# Tuning an antibody against a DUF1540 domain

A lone arginine stands out in this site, a patch of loops otherwise made mostly of small and acidic residues. The target is a DUF1540 domain-containing protein from Actinomycetes, possibly just one domain of it, and the binder is an antibody Fv. All structures and binding outcomes here are computational estimates, and none has been measured.

Target: MTNQTLVSTCATTACAYNNGGCTALAVTIGGTGARPTCATFVKLDARGGLPVANGRVGACQRLECVHNKDLLCTAPAIDVAGDTAECASFTAR

Starting Fv: VH: QVQLVQSGAEVKKPGASVKVSCKASGYSFIIYDIHWVRQAPGQGLEWMGEIWPINGYTNYNEKFKSRVTMTRDTSTSTVYMELSSLRSEDTAVYYCARQLHKTDRDLWGQGTTVTVSS VL: DIQMTQSPSSLSASVGDRVTITCRASQGVDNYLAWYQQKPGKAPKLLIYSASSLRTGVPSRFSGSGSGTDFTFTISSLQPEDIATYYCQQYYYFPYTFGQGTKLEIK

Backbone model:
């Protein structure tokens, strides 16, 4: 039913789910500052996730983004980058 | 040798456009956002907007949104800021900055003086 | 836009003095506040981010505190090389905004 938004690229290589891209099943986009962040980002001395990078956006808490509909992302894909795993596809209304 | 190197000083007439370049070296260009901040003579700092090299997305300060365009060229690791319809109050030093404030990895260009005079 | 008001606008102090600069936001900005040092003819230099986190390589005499709307920047023992203008900046709301600056001089 839902066409879940792909995490097309994740350049935040410190994340435990980053293995040539996001290997988490799904991520939540959130954060409290001006720029949304991946709340699923975790820095561990371990690697996790699926064998292939195919992570999807499961939820987005950032209502001010033009792509947010009903706390879901409607962008075709997002890119995550920066040391704090920020959503680089964020567009304010 | 991580650095941002900006293009040289510009003198422009009112109504013209200016395009300032900011070339990154010594780090992976696409990982970090680049901001543009300007400073008029004897004045404080003013945030103009940001660009994400990974995908070219921008977020502009509404004050400049109708006149500013930020672009990037990943093949040359360079961002550009173009400001059109210049006025005398656009006379300032224009800085590019990586990440700006977010972590201890901020990095600033040397600044580009743009003078708008008739 | 969020107004950032610094106090004082300028300040004269002696080497070894404790220097305090305040920054007030017109709305709460959580801990999304940075402090910059700018010397004449130079780009600003980040000293403190997240209100109180000292950038690697910045001397320990510099510190920051506060959250929400009221923030304080302190130099515990002023050194001659600390002559500069200091700016706070909030990054909780777009557009990011800076305080008007505090010019610090040595007596």
């Amino acid at each position: 039913m839902t066409n879940q938004t792909l995490v097309s690229t994740c350049a935040t290589t410190a994340c435990a789910y980053n293995n040539g891209g996001c290997t988490a099943l799904a991520v939540t986009i959130g954060g409290t500052g001006a720029r949304p962040t991946c709340a699923t980002f975790v820095k561990l001395d371990a690697r996790g996730g699926l064998p292939v990078a195919n992570g999807r956006v499961g939820a987005c808490q950032r209502l001010e983004c033009v792509h947010n509909k009903d706390l879901l992302c409607t962008a075709p894909a997002i890119d995550v980058a920066g040391d704090t795993a920020e959503c680089a596809s964020f567009t304010a209304r | 040798q991580v650095q941002l190197v900006q293009s040289g000083a510009e003198v422009k007439k009112p109504g013209a456009s200016v395009k300032v370049s900011c070339k990154a070296s010594g780090y992976s260009f696409i990982i970090y956002d680049i901001h543009w901040v300007r400073q008029a003579p004897g004045q404080g700092l003013e945030w103009m907007g940001e660009i994400w090299p990974i995908n070219g997305y921008t977020n502009y300060n509404e004050k400049f949104k109708s006149r500013v365009t930020m672009t990037r060229d990943t093949s040359t690791s360079t961002v550009y800021m173009e400001l059109s319809s210049l006025r005398s109050e656009d006379t300032a030093v224009y800085y590019c900055a990586r990440q700006l404030h977010k972590t201890d990895r901020d990095l600033w260009g040397q600044g580009t003086t743009v003078t708008v005079s008739s | 836009d969020i107004q950032m008001t610094q106090s004082p606008s300028s300040l004269s102090a002696s080497v070894g003095d404790r220097v305090t600069i305040t920054c007030r936001a017109s709305q709460g900005v959580d801990n999304y506040l940075a402090w910059y040092q700018q010397k004449p003819g130079k780009a600003p230099k980040l000293l403190i981010y997240s209100a109180s986190s000292l950038r690697t390589g910045v001397p320990s005499r510099f510190s920051g505190s506060g959250s929400g709307t009221d923030f304080t920047f302190t130099i515990s023992s002023l050194q001659p090389e600390d002559i500069a203008t200091y700016y706070c900046q909030q990054y909780y709301y777009f557009p990011y905004t800076f305080g008007q600056g505090t010019k610090l001089e040595i007596k």

Binder residues are marked HC (heavy chain) or LC (light chain), and unmarked residues belong to the target. Numbering runs sequentially along each chain. Each candidate is built on the best design so far, called the parent, and compared with it.

## The CDR-L3 and CDR-H1 contacts

The first candidate is LC Phe94Leu, in CDR-L3, where the phenylalanine rests against Ala34 and Phe90. The predicted effect is that binding gets neither stronger nor weaker, so the parent stays. Leucine keeps Ala34 and loses Phe90, while LC Tyr32 shifts its backbone hydrogen bond from Gly33 to Thr32 and leans on that threonine. A smaller hydrophobic side chain seems adequate here.

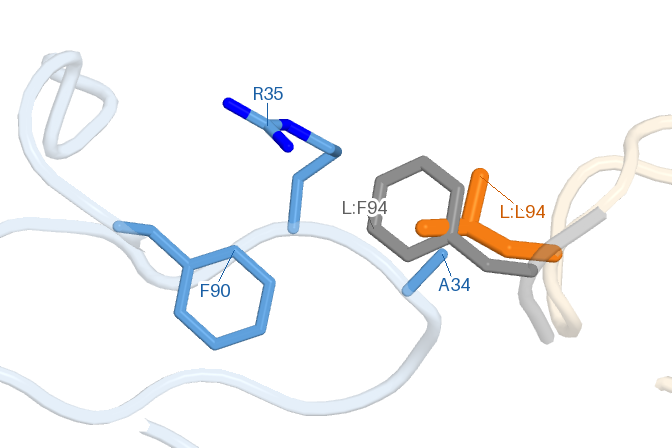
LC Phe94Leu beside the target's Ala34, Arg35 and Phe90, with the old side chain gray, the new one orange and target residues blue. These views use one predicted model apiece and draw its polar contacts as dashes; some don't hold up in repeat predictions, and the text doesn't count them.

HC Ile31Val alters a CDR-H1 residue whose backbone hydrogen-bonds to the backbone of Gly82. This variant is expected to bind more strongly than the parent, and it becomes the new parent. Valine keeps the bond and adds contact with Ala11, so the shorter branched side chain may settle more easily against these small residues.

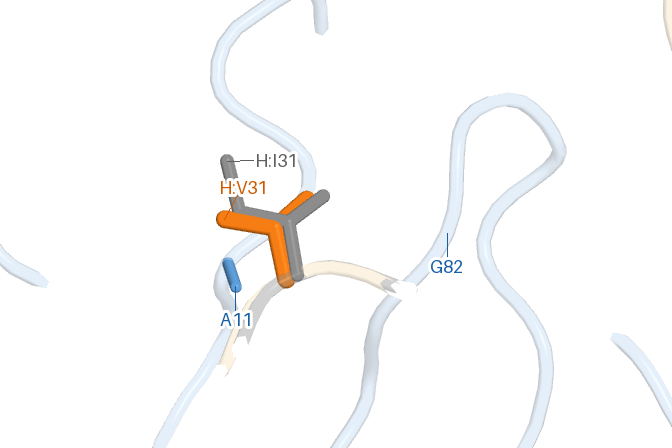
HC Ile31Val with the target's Ala11 and Gly82.

LC Phe94Trp and LC Tyr96Ser come together in CDR-L3. In this parent the phenylalanine sits on Ala34, and the tyrosine only grazes Ala34 and Arg35. The pair greatly weakens the predicted association and is dropped. No reliable bound arrangement emerges. Tryptophan could crowd the site, or serine could leave the loop unsupported, but the two effects cannot be separated.

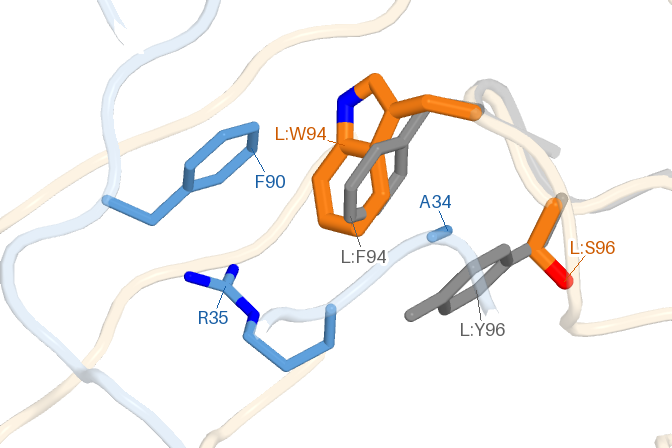
LC Phe94Trp and LC Tyr96Ser, laid onto the parent's pose, near the target's Ala34, Arg35 and Phe90.

## Around target Asp83 and Ser89

HC Tyr32Trp replaces a CDR-H1 tyrosine that both lies against Asp83 and hydrogen-bonds to it. The predicted effect is much weaker binding, and the tyrosine stays. Tryptophan merely brushes Gly82 and Asp83. A phenol hydroxyl is a good donor to a carboxylate, and the bulkier indole probably cannot place its own donor in the same spot.

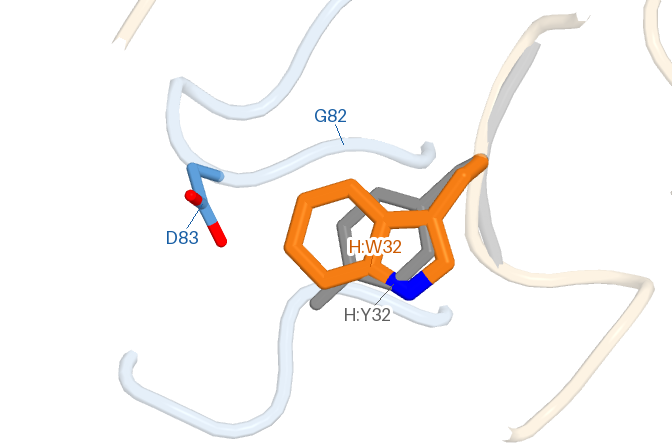
HC Tyr32Trp with the target's Gly82 and Asp83.

The next candidate combines HC Tyr57Pro in CDR-H2 with LC Tyr91Leu in CDR-L3. The HC tyrosine rests on Ser89, and the LC one hardly reaches Ala34. Predicted binding is far weaker than the parent's, so neither mutation is kept. The model cannot place this Fv with any certainty. Proline may distort CDR-H2, though the leucine could be equally responsible.

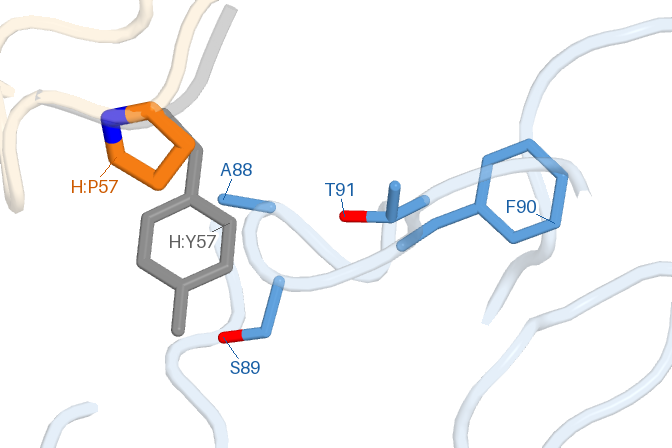
HC Tyr57Pro beside the target's Ala88, Ser89, Phe90 and Thr91.

HC Arg105Pro changes the CDR-H3 residue that forms a salt bridge with Asp83. Relative to the parent, it sharply weakens the modelled association and is discarded. There is no trustworthy complex to inspect, but proline removes the positive charge and restricts the backbone, and either could account for the loss.

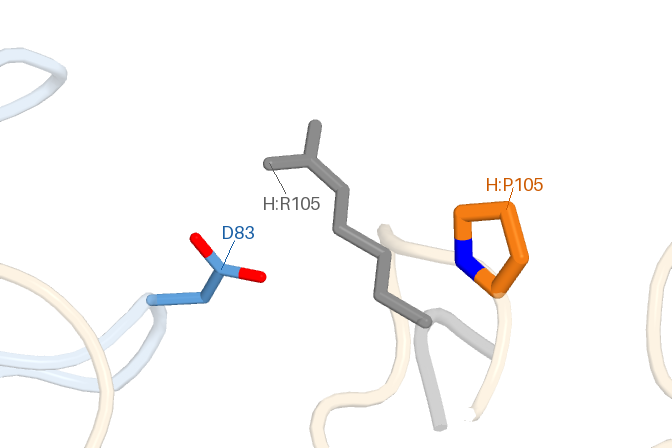
HC Arg105Pro, laid onto the parent's pose, with the target's Asp83.

HC Tyr57Thr and HC Arg105Lys revisit the residues that touch Ser89 and pair with Asp83, respectively. The predicted effect is stronger binding, and both mutations pass into the new parent. Lysine preserves the salt bridge, while threonine stays on Ser89 and adds a hydrogen bond to the Ala88 backbone. HC Asn59 now bonds to the backbones of Phe90 and Ala92, and HC Tyr32 gains contact with Gly82.

Some packing is lost: HC Val31 leaves Ala11, HC Ile54 leaves Ala81, and HC Thr103 leaves Asp83. A smaller residue at HC 57 may let CDR-H2 approach the target's backbone more closely, but neither mutation can be credited alone.

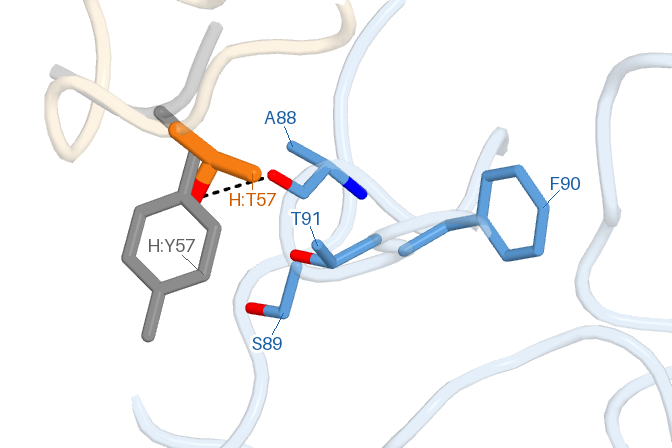
HC Tyr57Thr beside the target's Ala88, Ser89, Phe90 and Thr91.

## CDR-H3 and the CDR-H2 face

HC Gln99Leu affects a CDR-H3 residue with no consistent target contact. The variant is expected to bind more strongly and takes over as parent. Leucine makes no lasting contact either, although HC Val31 now nestles against Gly82 and HC Thr57 against Ala88. Direct contacts do not explain the gain, which might come from better packing within the antibody.

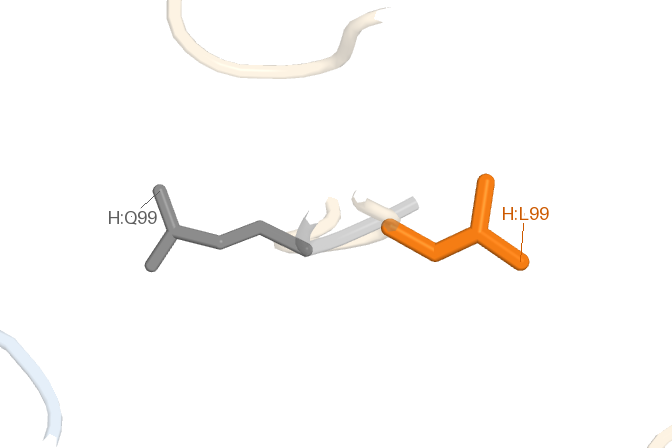
HC Gln99Leu, with no target residue close enough to be drawn.

HC Trp52Tyr is paired with HC Lys102Tyr. The CDR-H2 tryptophan spans Ala81, Glu86 and Ala88, whereas the CDR-H3 lysine by now only skims Thr84. Together the mutations weaken the predicted association, and the parent stands. HC Tyr52 hydrogen-bonds to Glu86 but retains packing only on Ala88, and HC Tyr102 lies against Asp83. The new contacts may not repay the loss of the broad indole surface, or of a positive charge near acidic residues.

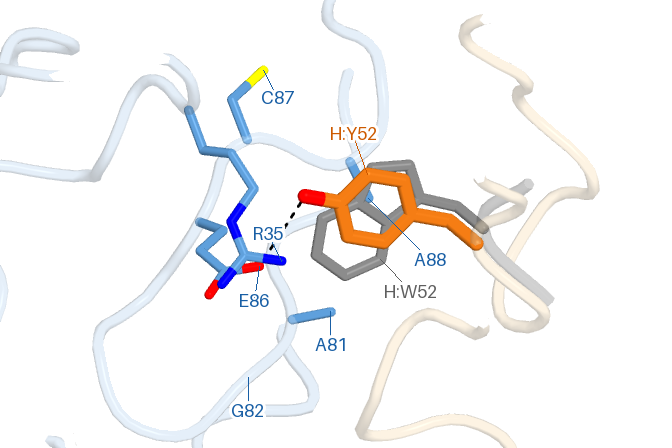
HC Trp52Tyr among the target's Arg35, Ala81, Gly82, Glu86, Cys87 and Ala88.

HC Asn59Tyr replaces the CDR-H2 amide that bonds to the backbones of Phe90 and Ala92. The computed effect is far weaker binding, so it is set aside. Tyrosine finds no stable contact, HC Thr57 loses its packing on Ala88 and Ser89, and LC Phe94 comes away from Phe90. The ring seems too large for such a close approach.

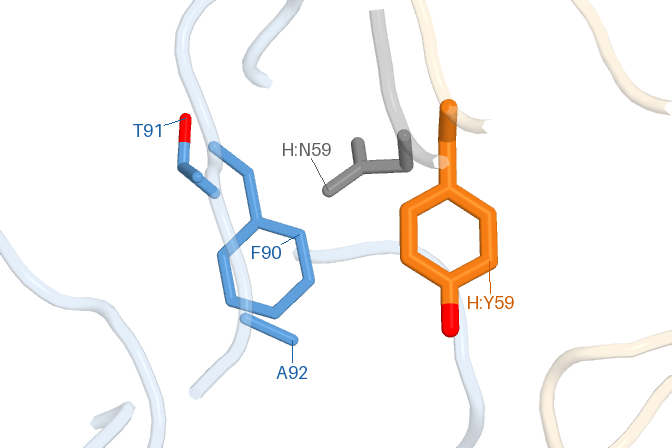
HC Asn59Tyr with the target's Phe90, Thr91 and Ala92.

HC Asn59Glu puts an acid in place of that same backbone-binding amide. This variant is predicted to bind more weakly than the parent, and asparagine stays. Glutamate holds the Ala92 bond but not the one to Phe90. Elsewhere, HC Trp52 gains contact with Arg35 and HC Val31 loses its packing on Gly82. A compact amide can both donate and accept hydrogen bonds, which probably suits this backbone better than a longer carboxylate that only accepts.

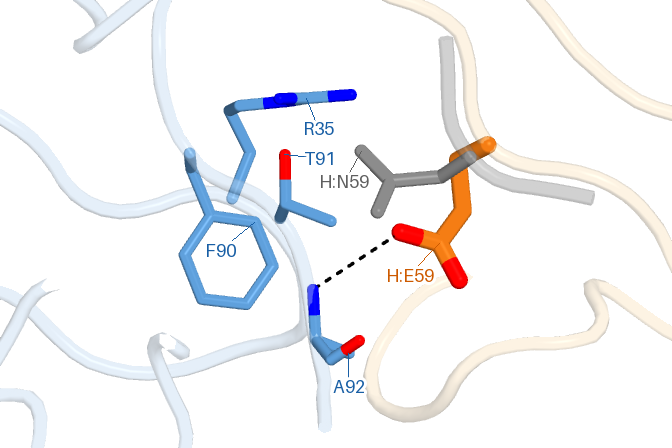
HC Asn59Glu near the target's Arg35, Phe90, Thr91 and Ala92.

## The CDR-H2 tip and the LC aromatics

HC Ile54Val comes with LC Tyr32Trp. The CDR-H2 isoleucine touches Thr9 and Asp79. The CDR-L1 tyrosine covers Thr32 and Gly33 and hydrogen-bonds to both the side chain and backbone of Thr32. The pair weakens the computed association and is not carried forward. Valine no longer reaches Thr9, tryptophan keeps only the Gly33 contact, and HC Val31 stops packing on Gly82. Both mutations shed interactions, so either may be responsible.

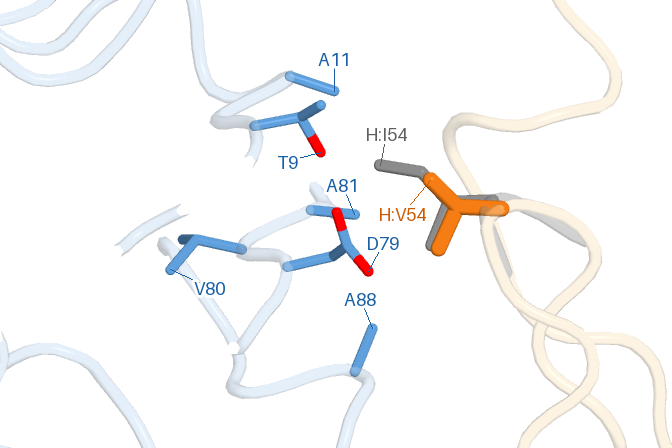
HC Ile54Val with the target's Thr9, Ala11, Asp79, Val80, Ala81 and Ala88.

LC Tyr93Phe removes the hydroxyl from a CDR-L3 residue that scarcely meets Ala34. Binding is predicted to be about the same, and the parent is retained. Phenylalanine is just as peripheral, suggesting that the hydroxyl contributes little.

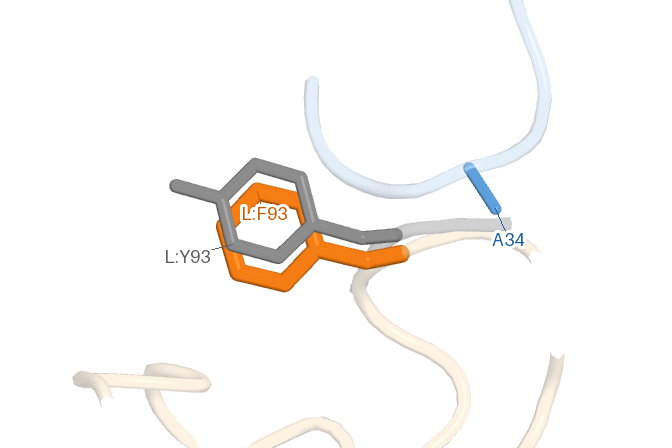
LC Tyr93Phe with the target's Ala34.

HC Trp52Tyr returns, this time with HC Asn55Tyr. The tryptophan covers Ala81, Glu86 and Ala88, while the asparagine sits against Asp79 and hydrogen-bonds to it, to Ser89 and to the Ala88 backbone. The variant is expected to bind much more weakly than the parent and is dropped. No dependable binding geometry is found. The fall exceeds that of the earlier HC Trp52Tyr pair, hinting that the asparagine's network matters, though neither mutation is tested alone.

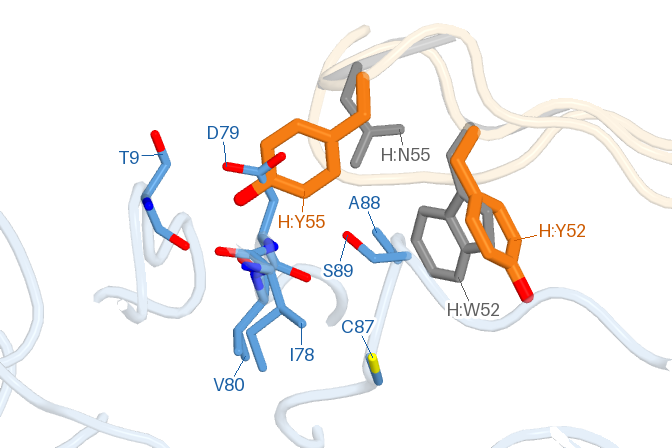
HC Trp52Tyr and HC Asn55Tyr, laid onto the parent's pose, with target residues including Asp79, Ala88 and Ser89.

LC Phe94Asp puts a charge where the ring meets Ala34 and Phe90. Relative to the parent, it weakens the predicted association, so phenylalanine stays. Aspartate forms a salt bridge with Arg35 but gives up both hydrophobic contacts. HC Glu50 gains packing on Arg35, while HC Asp33 loses its bridge to that arginine and HC Thr57 its packing on Ala88. The new acid appears to compete for an arginine that already has partners.

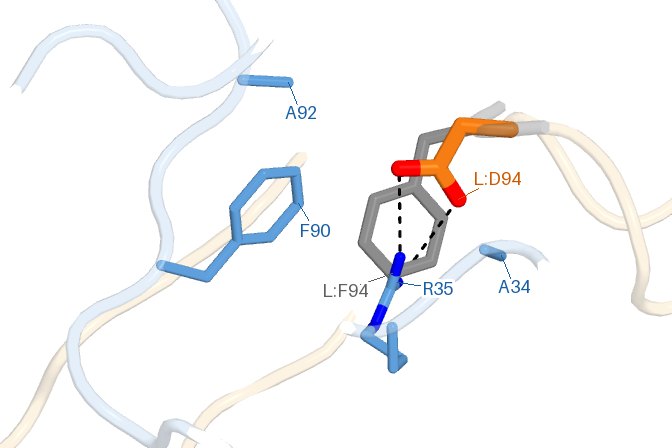
LC Phe94Asp with the target's Ala34, Arg35, Phe90 and Ala92.

## What the target wants

The best design carries HC Ile31Val, HC Tyr57Thr, HC Gln99Leu and HC Arg105Lys. It is predicted to bind far better than the starting Fv, and its interface is modelled with confidence.

Final Fv: VH: QVQLVQSGAEVKKPGASVKVSCKASGYSFIVYDIHWVRQAPGQGLEWMGEIWPINGTTNYNEKFKSRVTMTRDTSTSTVYMELSSLRSEDTAVYYCARLLHKTDKDLWGQGTTVTVSS VL: DIQMTQSPSSLSASVGDRVTITCRASQGVDNYLAWYQQKPGKAPKLLIYSASSLRTGVPSRFSGSGSGTDFTFTISSLQPEDIATYYCQQYYYFPYTFGQGTKLEIK

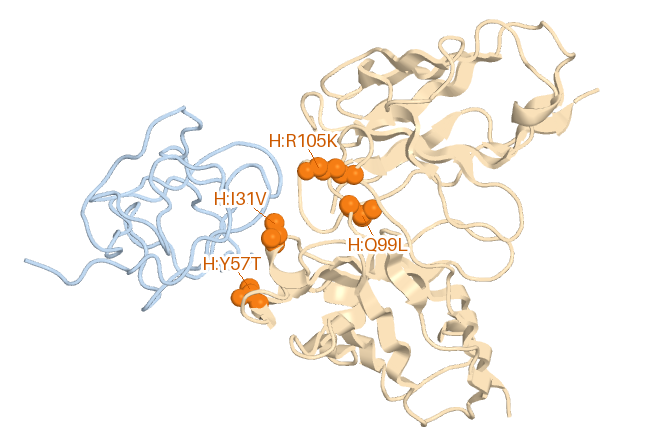
The final complex, with the target pale blue, the binder pale orange and the side chains that differ from the start as orange spheres.

The predictions favor compact polar side chains along the stretch from Ala88 to Ala92, where HC Asn55, HC Thr57 and HC Asn59 all bond to target backbone. Asp83 is best served by a tyrosine at HC 32 and a positive charge at HC 105, while Arg35 pairs with HC Asp33 and HC Glu50.

The preferred packing comes from HC Val31 on Gly82, HC Trp52 across Ala81, Glu86 and Ala88, HC Ile54 on Thr9 and Asp79, and phenylalanine or leucine at LC 94. LC Tyr32 and LC Tyr92 hold the loop from Thr32 to Ala34, and leucine at HC 99 seems to help indirectly.

The predictions argue against bulkier rings in place of hydrogen-bonding residues, proline at contact positions, glutamate at HC 59, and trading hydrophobic contact for another acid beside Arg35.